Client: The target is tellurite resistance protein TerB from Actinomycetes, possibly a single domain of it. Its sequence is: MRVTDDQVAALHSQLAGEPPEEHLQLFNKLDETDNVGYAALLAAGLFEAIQRRFAQEGRSADRREIVDFIATAREKDDEAPDTINPDVAERIILHALGQGTIADIDDKTVLAHQIILLAALVAQEHYTKAELEAFMSQIRADAEEMLE

The starting design is a 63-residue minibinder: MSKFLGRRERRRALVDNSLEFLIVFFYFANELGSPFAAARRFLRFDKEKEPDIYEAAKERFGR

Predicted complex (target, then binder):
Amino acid sequence: MRVTDDQVAALHSQLAGEPPEEHLQLFNKLDETDNVGYAALLAAGLFEAIQRRFAQEGRSADRREIVDFIATAREKDDEAPDTINPDVAERIILHALGQGTIADIDDKTVLAHQIILLAALVAQEHYTKAELEAFMSQIRADAEEMLE
Amino acid sequence: MSKFLGRRERRRALVDNSLEFLIVFFYFANELGSPFAAARRFLRFDKEKEPDIYEAAKERFGR
């Protein structure tokens, strides 16, 4: 099972903040595609973005930094307080950092938070085009490794 | 049992939690034209209350 170019393009378009009509066209290409590759990309992306933000240089993440990130993300969008559950978001971030489990969290809630938190983390990094392309290349490689 | 998984296993757990419902997210993303609007609608989705949406998503995206 592999990550496809269409899957990478769809996620890349969303994270780059491209106009809705452009990334909708890319999502439409996915209606015939095996979704395991896209799920692997989301997971790899979220994991990498969390590591970059909270686990730099071997330091353990400060839980206060995680709480502050979540609060900021919930304030930046009119829909975010209704969409981001702060306890769920914290548990997902901690789980990615090796602390705790998410096995008892409803699968659709996890998926929605993966999408939203990844978008928030990437937006706050303020990547150039080249940096975002490098991020996408890294997470594609990570996702393909997971699927081996 | 171990409370903590290795890095690869933690990433895989996120994948496994996503697979059943990713097709429903695609369904809403395609209908609403925005991943954020889709995520909000998806959070209200209930497979038991809305089985017709789940079946439609499977038909279109469940290959």

What is the site like?

Consultant: It is mostly helical, mixing hydrophobic side chains with polar and charged ones. However reasonable they seem, the structures and binding effects here are computed, not measured.

Client: What does changing binder alanine 29 to valine do, in helix 1?

Consultant: Predicted affinity stays about level, so the start remains the baseline. Neither design is placed reliably on the target, leaving no contacts to compare.

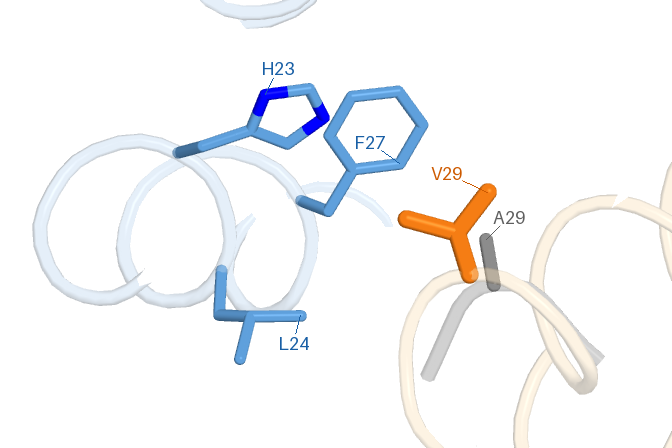
Alanine 29 to valine, with the old side chain gray, the new one orange, and target His23, Leu24 and Phe27 blue. Each close-up shows one of several predicted models, with close polar atoms joined by dashes; the description keeps to bonds found in a majority of the models.

Client: And phenylalanine 21 to tyrosine, in the same helix?

Consultant: The change is computed to be neutral and is not kept. With the added hydroxyl, the binder's position is still uncertain.

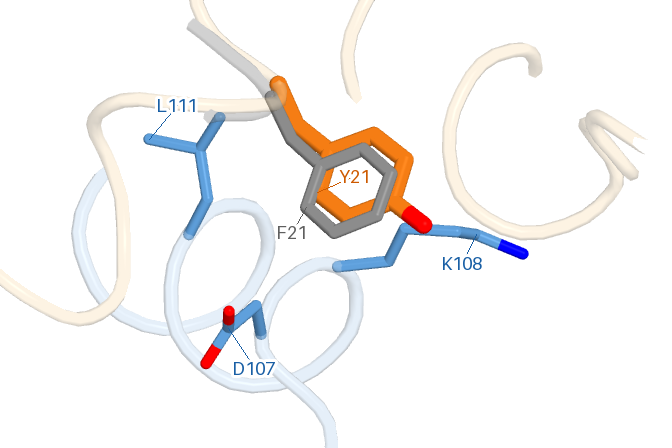
Phenylalanine 21 to tyrosine, beside target Asp107, Lys108 and Leu111.

Client: What about phenylalanine 36 to leucine with phenylalanine 42 to leucine, in helix 2?

Consultant: Predicted affinity increases greatly, and this variant becomes the baseline. The binder now has a defined placement, with Leu36 against target Ile116 and Leu42 against target Lys108, Leu111 and Ala112. Leucine may fit where a ring is too bulky, but neither change can be credited alone.

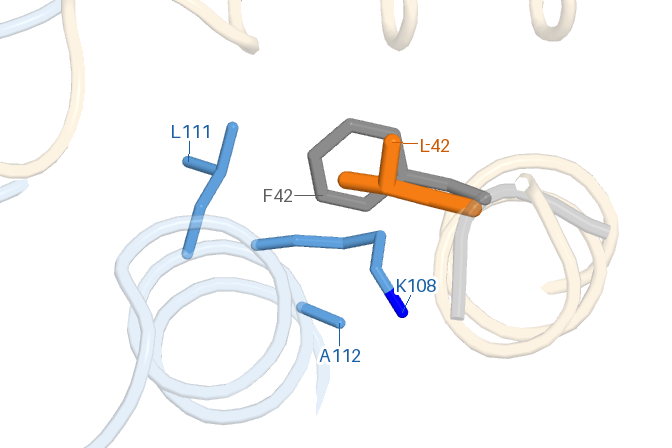
Phenylalanine 42 to leucine, beside target Lys108, Leu111 and Ala112.

Client: How does asparagine 17 to alanine fare, in helix 1?

Consultant: It outperforms the baseline in silico and is carried forward. Asn17 lies against target Asp107, while alanine meets both Asp107 and Val110. Binder Leu14 gains a backbone hydrogen bond to target Gln114, and binder Val15 and Leu43 also gain contacts. A small, helix-favoring side chain may let the helix settle closer.

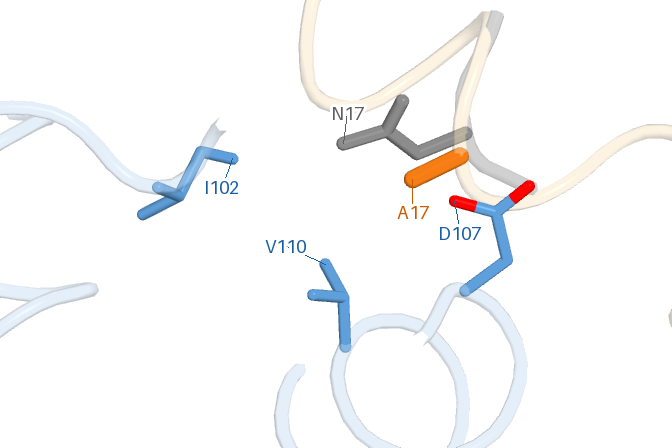
Asparagine 17 to alanine, beside target Ile102, Asp107 and Val110.

Client: And leucine 22 to tyrosine with leucine 42 to tyrosine?

Consultant: This variant is far less likely to bind, by the model. In the baseline, Leu22 of helix 1 nestles among target Asn35, Tyr38, Ala39 and Leu111, and binder Leu42 also meets Leu111. With both tyrosines, no reliable placement remains. Crowding is plausible at either position.

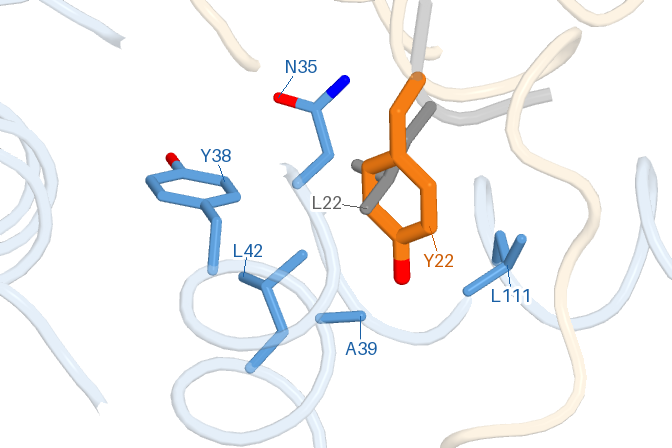
Leucine 22 to tyrosine, among target Asn35, Tyr38, Ala39 and Leu111.

Client: What about leucine 22 to threonine alone?

Consultant: Predicted affinity decreases sharply. Of leucine's target partners, threonine retains only Asn35, and new contacts from neighboring binder residues do not compensate. The short, polar side chain probably leaves a largely hydrophobic space unfilled.

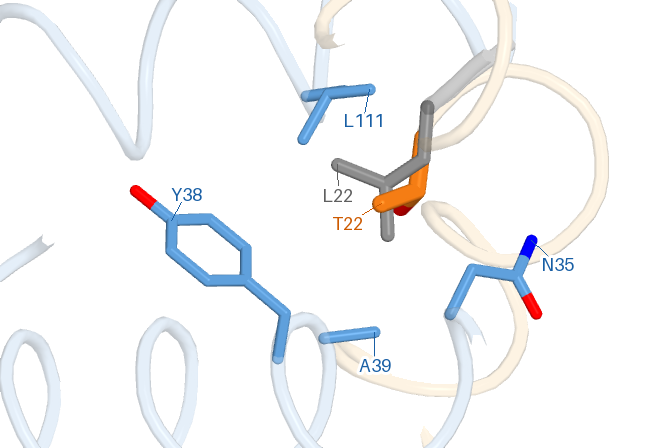
Leucine 22 to threonine, among target Asn35, Tyr38, Ala39 and Leu111.

Client: And arginine 10 to alanine with phenylalanine 25 to aspartate, both in helix 1?

Consultant: The pair is computed to be unfavorable. Alanine still meets target Phe47 and His95, but lacks arginine's Gly98 contact and its hydrogen bond to the His95 backbone. Binder Phe25 rests on target Phe27 and Ile115, whereas aspartate only grazes Leu111 and Ile115, bringing charge to a nonpolar surface. Either change could be responsible.

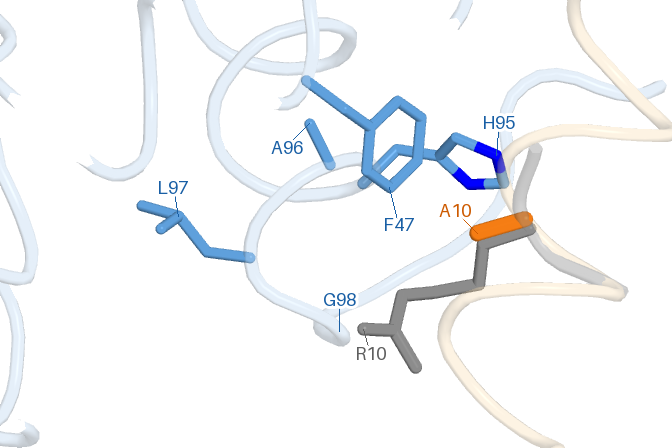
Arginine 10 to alanine, beside target Phe47, His95 and Gly98.

Client: What does arginine 40 to lysine do, in helix 2?

Consultant: Predicted affinity holds steady, and the baseline stands. Arginine lies against target Glu79, while lysine forms a salt bridge with Asp77 and touches Thr83. Either positive residue seems to suit this acidic loop.

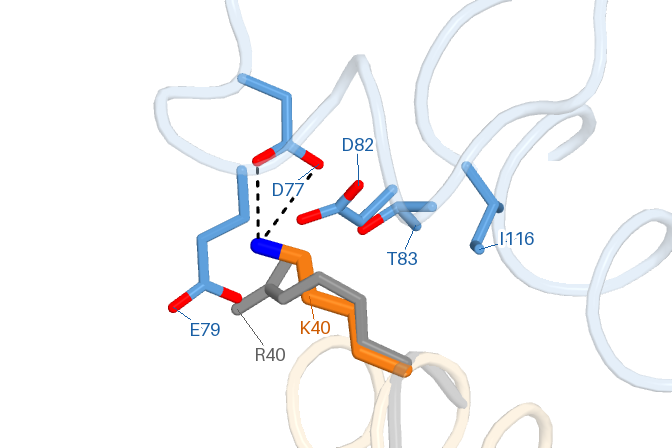
Arginine 40 to lysine, beside target Asp77, Glu79 and Thr83.

Client: And arginine 60 to threonine, in helix 3?

Consultant: It ties with the baseline in silico and is not kept. Arginine only brushes target Asn28, Asp31 and Glu32 here, so there may be little to lose. Threonine makes no lasting contact, though binder Phe61 gains a hydrogen bond between its backbone and that of target Glu32.

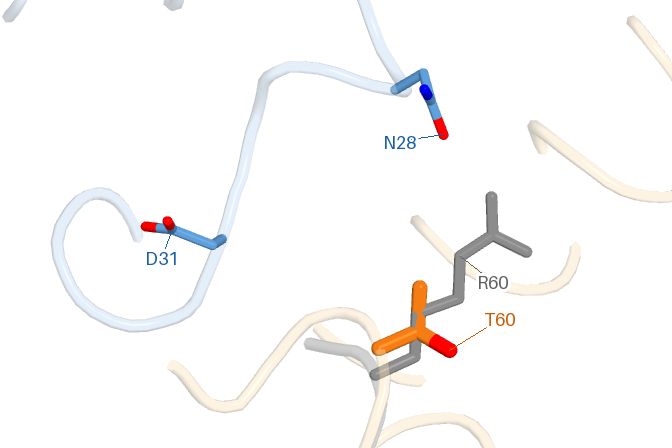
Arginine 60 to threonine, beside target Asn28 and Asp31.

Client: How about arginine 10 to aspartate?

Consultant: Predicted affinity decreases. Aspartate still touches target His95, but loses the hydrogen bonds to it and the contacts with Phe47 and Gly98. Binder Leu14, Val15 and Ala17 lose interactions too, suggesting that a short, acidic residue unsettles this stretch of helix.

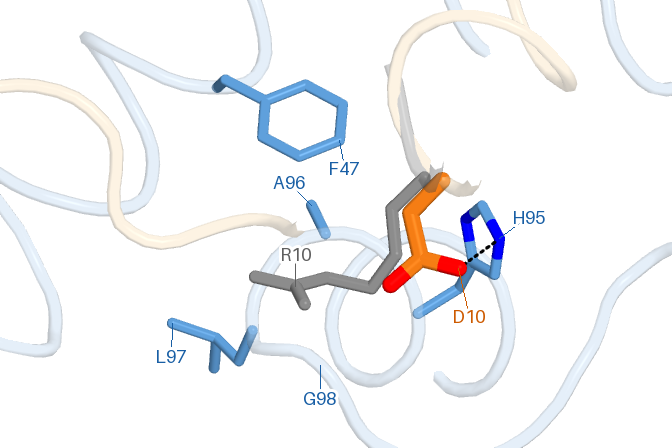
Arginine 10 to aspartate, beside target Phe47, His95 and Gly98.

Client: And phenylalanine 4 to tyrosine with asparagine 30 to glycine?

Consultant: Together they are computed to be neutral, and neither is kept. Position 4, in a loop, makes no persistent contact either way. In helix 1, glycine gives up asparagine's hydrogen bond to target Asn28. Gains elsewhere, including binder Ala29 against target Phe27, may offset that.

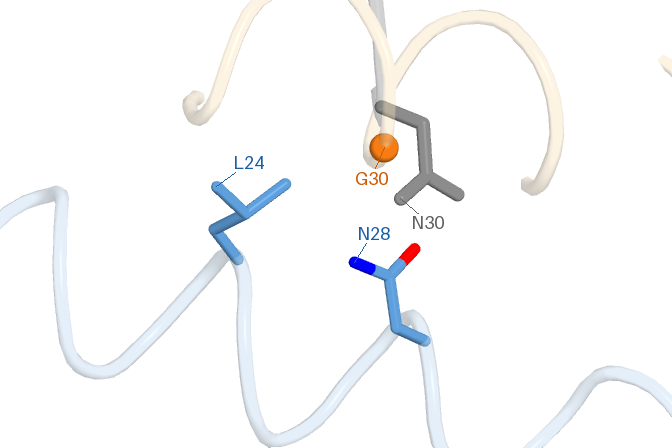
Asparagine 30 to glycine, beside target Leu24 and Asn28.

Client: What about arginine 7 to isoleucine, in helix 1?

Consultant: The variant is about as likely to bind, by the model, so the baseline stays. Both side chains lean on target Phe47, suggesting that nonpolar contact matters more than charge here. Binder Arg10 gains hydrogen bonds without evident benefit.

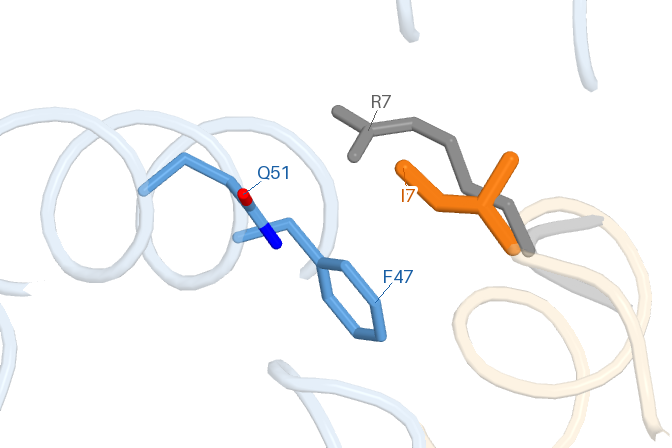
Arginine 7 to isoleucine, beside target Phe47 and Gln51.

Client: And leucine 14 to phenylalanine, further along that helix?

Consultant: It underperforms in silico. Leucine fits among target Ala43, Phe47, Ile102 and Gln114. The ring reaches additional residues, including Leu46, Ile92 and Val110, but loses Ala43, while binder Val15 loses target Met146. The bulk may displace the helix, so more contact need not mean a better fit.

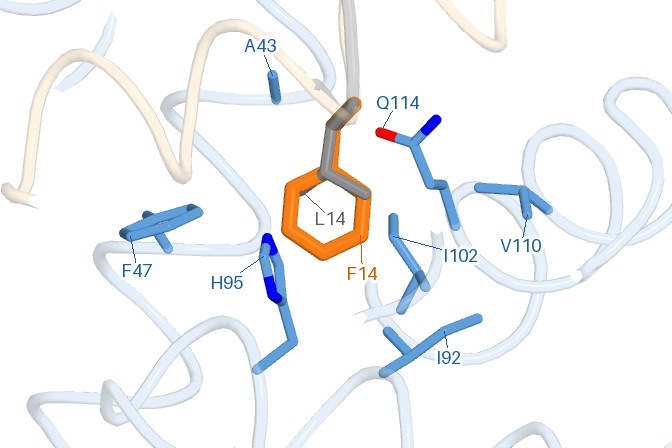
Leucine 14 to phenylalanine, among target Ala43, Phe47, Ile102 and Gln114.

Client: How does proline 35 to isoleucine fare, in helix 2?

Consultant: It is computed to be strongly unfavorable. Proline sits against target Gln14, His23 and Phe27, whereas the variant has no dependable placement. Proline's compact ring may both fit that surface and help start the helix.

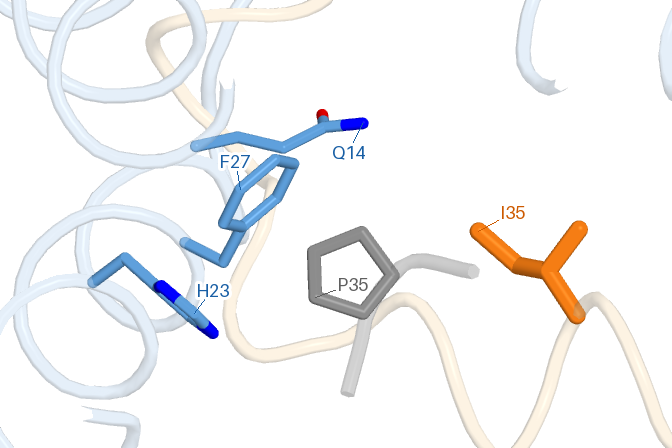
Proline 35 to isoleucine, laid onto the earlier design's pose, beside target Gln14, His23 and Phe27.

Client: And binder leucine 42 to valine?

Consultant: Predicted affinity is essentially unchanged, and leucine stays. Valine keeps target Lys108 but loses Leu111 and Ala112. A smaller hydrophobic residue seems tolerable, perhaps helped by new contacts from binder Phe25 and Ala29.

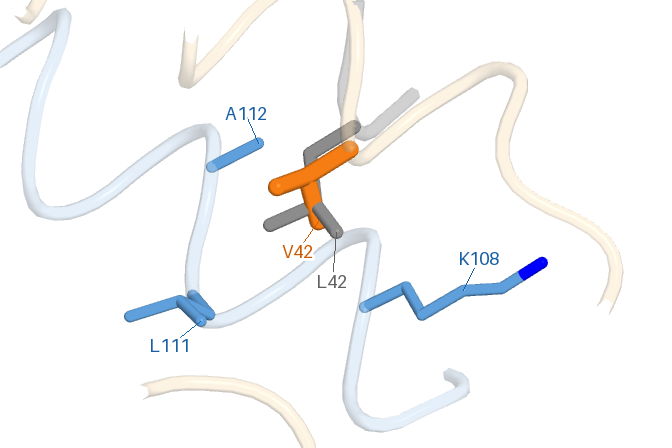
Leucine 42 to valine, beside target Lys108, Leu111 and Ala112.

Client: What about leucine 22 to valine with leucine 42 to aspartate?

Consultant: This variant underperforms by a wide margin in silico. Both leucines contact target Leu111 in the baseline, and without them the placement becomes uncertain. Valine may be too short, or aspartate too costly to bury, but the effects cannot be separated.

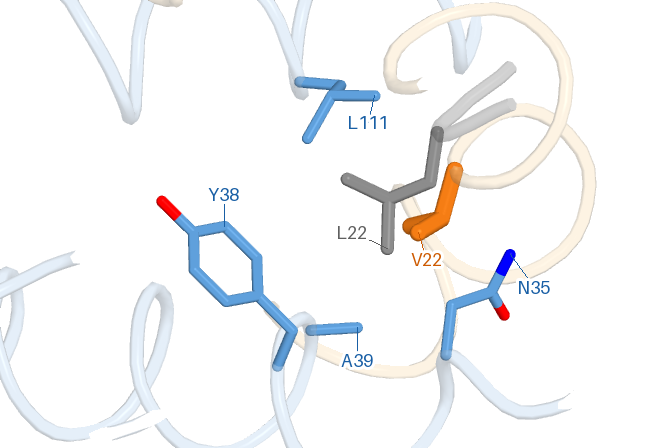
Leucine 22 to valine, among target Asn35, Tyr38, Ala39 and Leu111.

Client: And isoleucine 23 to proline, in helix 1?

Consultant: The variant is more likely to bind, by the model, and becomes the baseline. Both residues merely skim target Asn35, so local contacts do not explain it. Elsewhere, binder Ala29 gains target Phe27 and binder Phe45 gains a backbone hydrogen bond to target Lys108, while binder Ala17 loses target Asp107. Proline usually disrupts helices, but might allow a useful adjustment here.

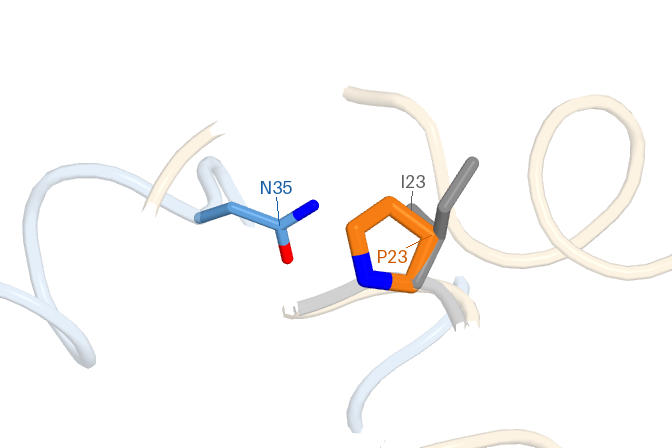
Isoleucine 23 to proline, beside target Asn35.

Client: What does serine 18 to glutamine do, in the same helix?

Consultant: It matches the baseline in silico and is not kept. Both residues hydrogen-bond to target Gln114. Glutamine adds a bond to the target's Ala39 backbone and contacts including its Leu42 and Leu111. Binder Val15 and Leu19 lose target Ala40 and Val36, respectively, possibly cancelling the gain.

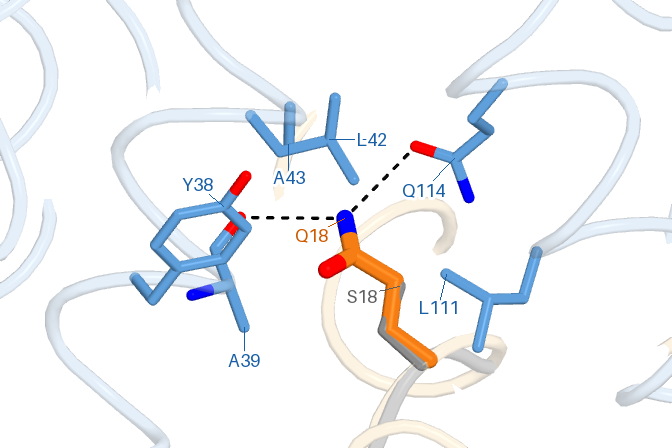
Serine 18 to glutamine, among target Ala39, Leu42, Leu111 and Gln114.

Client: Which design is best overall?

Consultant: It combines phenylalanine 36 to leucine, phenylalanine 42 to leucine, asparagine 17 to alanine and isoleucine 23 to proline. Its predicted affinity is far above the start's, and its interface is modelled with confidence. Its sequence is: MSKFLGRRERRRALVDASLEFLPVFFYFANELGSPLAAARRLLRFDKEKEPDIYEAAKERFGR

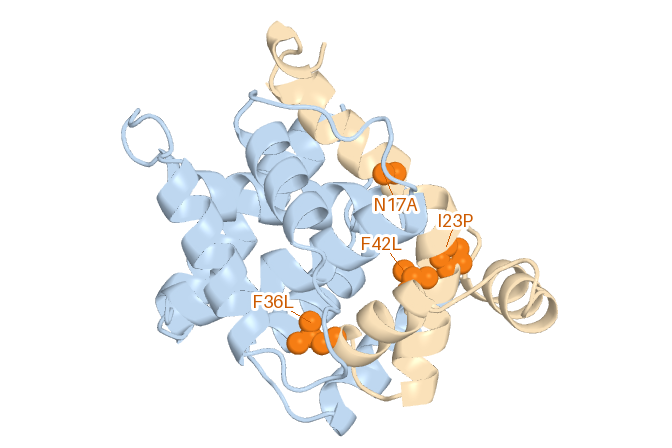
The whole final complex, with the target pale blue, the binder pale orange and side chains that differ from the start as orange spheres.

Client: So what does this target want from a binder?

Consultant: The predictions favor well-sized hydrophobic residues along two helices. In helix 1, that means Leu14 by target Phe47 and Ile102, a small Ala17 by target Val110, and Leu22 by target Tyr38 and Leu111, probably with Phe25 on target Phe27 and Ile115. Binder Arg10 supplies reach and hydrogen bonding at target His95, and Pro23 seems to help indirectly.

In helix 2, they favor Pro35 against target His23 and Phe27, and leucines at 36 and 42 over a pair of phenylalanines. Valine is tolerated at 42, and either arginine or lysine at 40.

The predictions argue against aspartate at binder position 10, phenylalanine at 14, threonine at 22 and isoleucine at 35. On the weaker evidence of paired changes, they also discourage alanine at 10, aspartate at 25 or 42, tyrosine at 22 or 42, and valine at 22.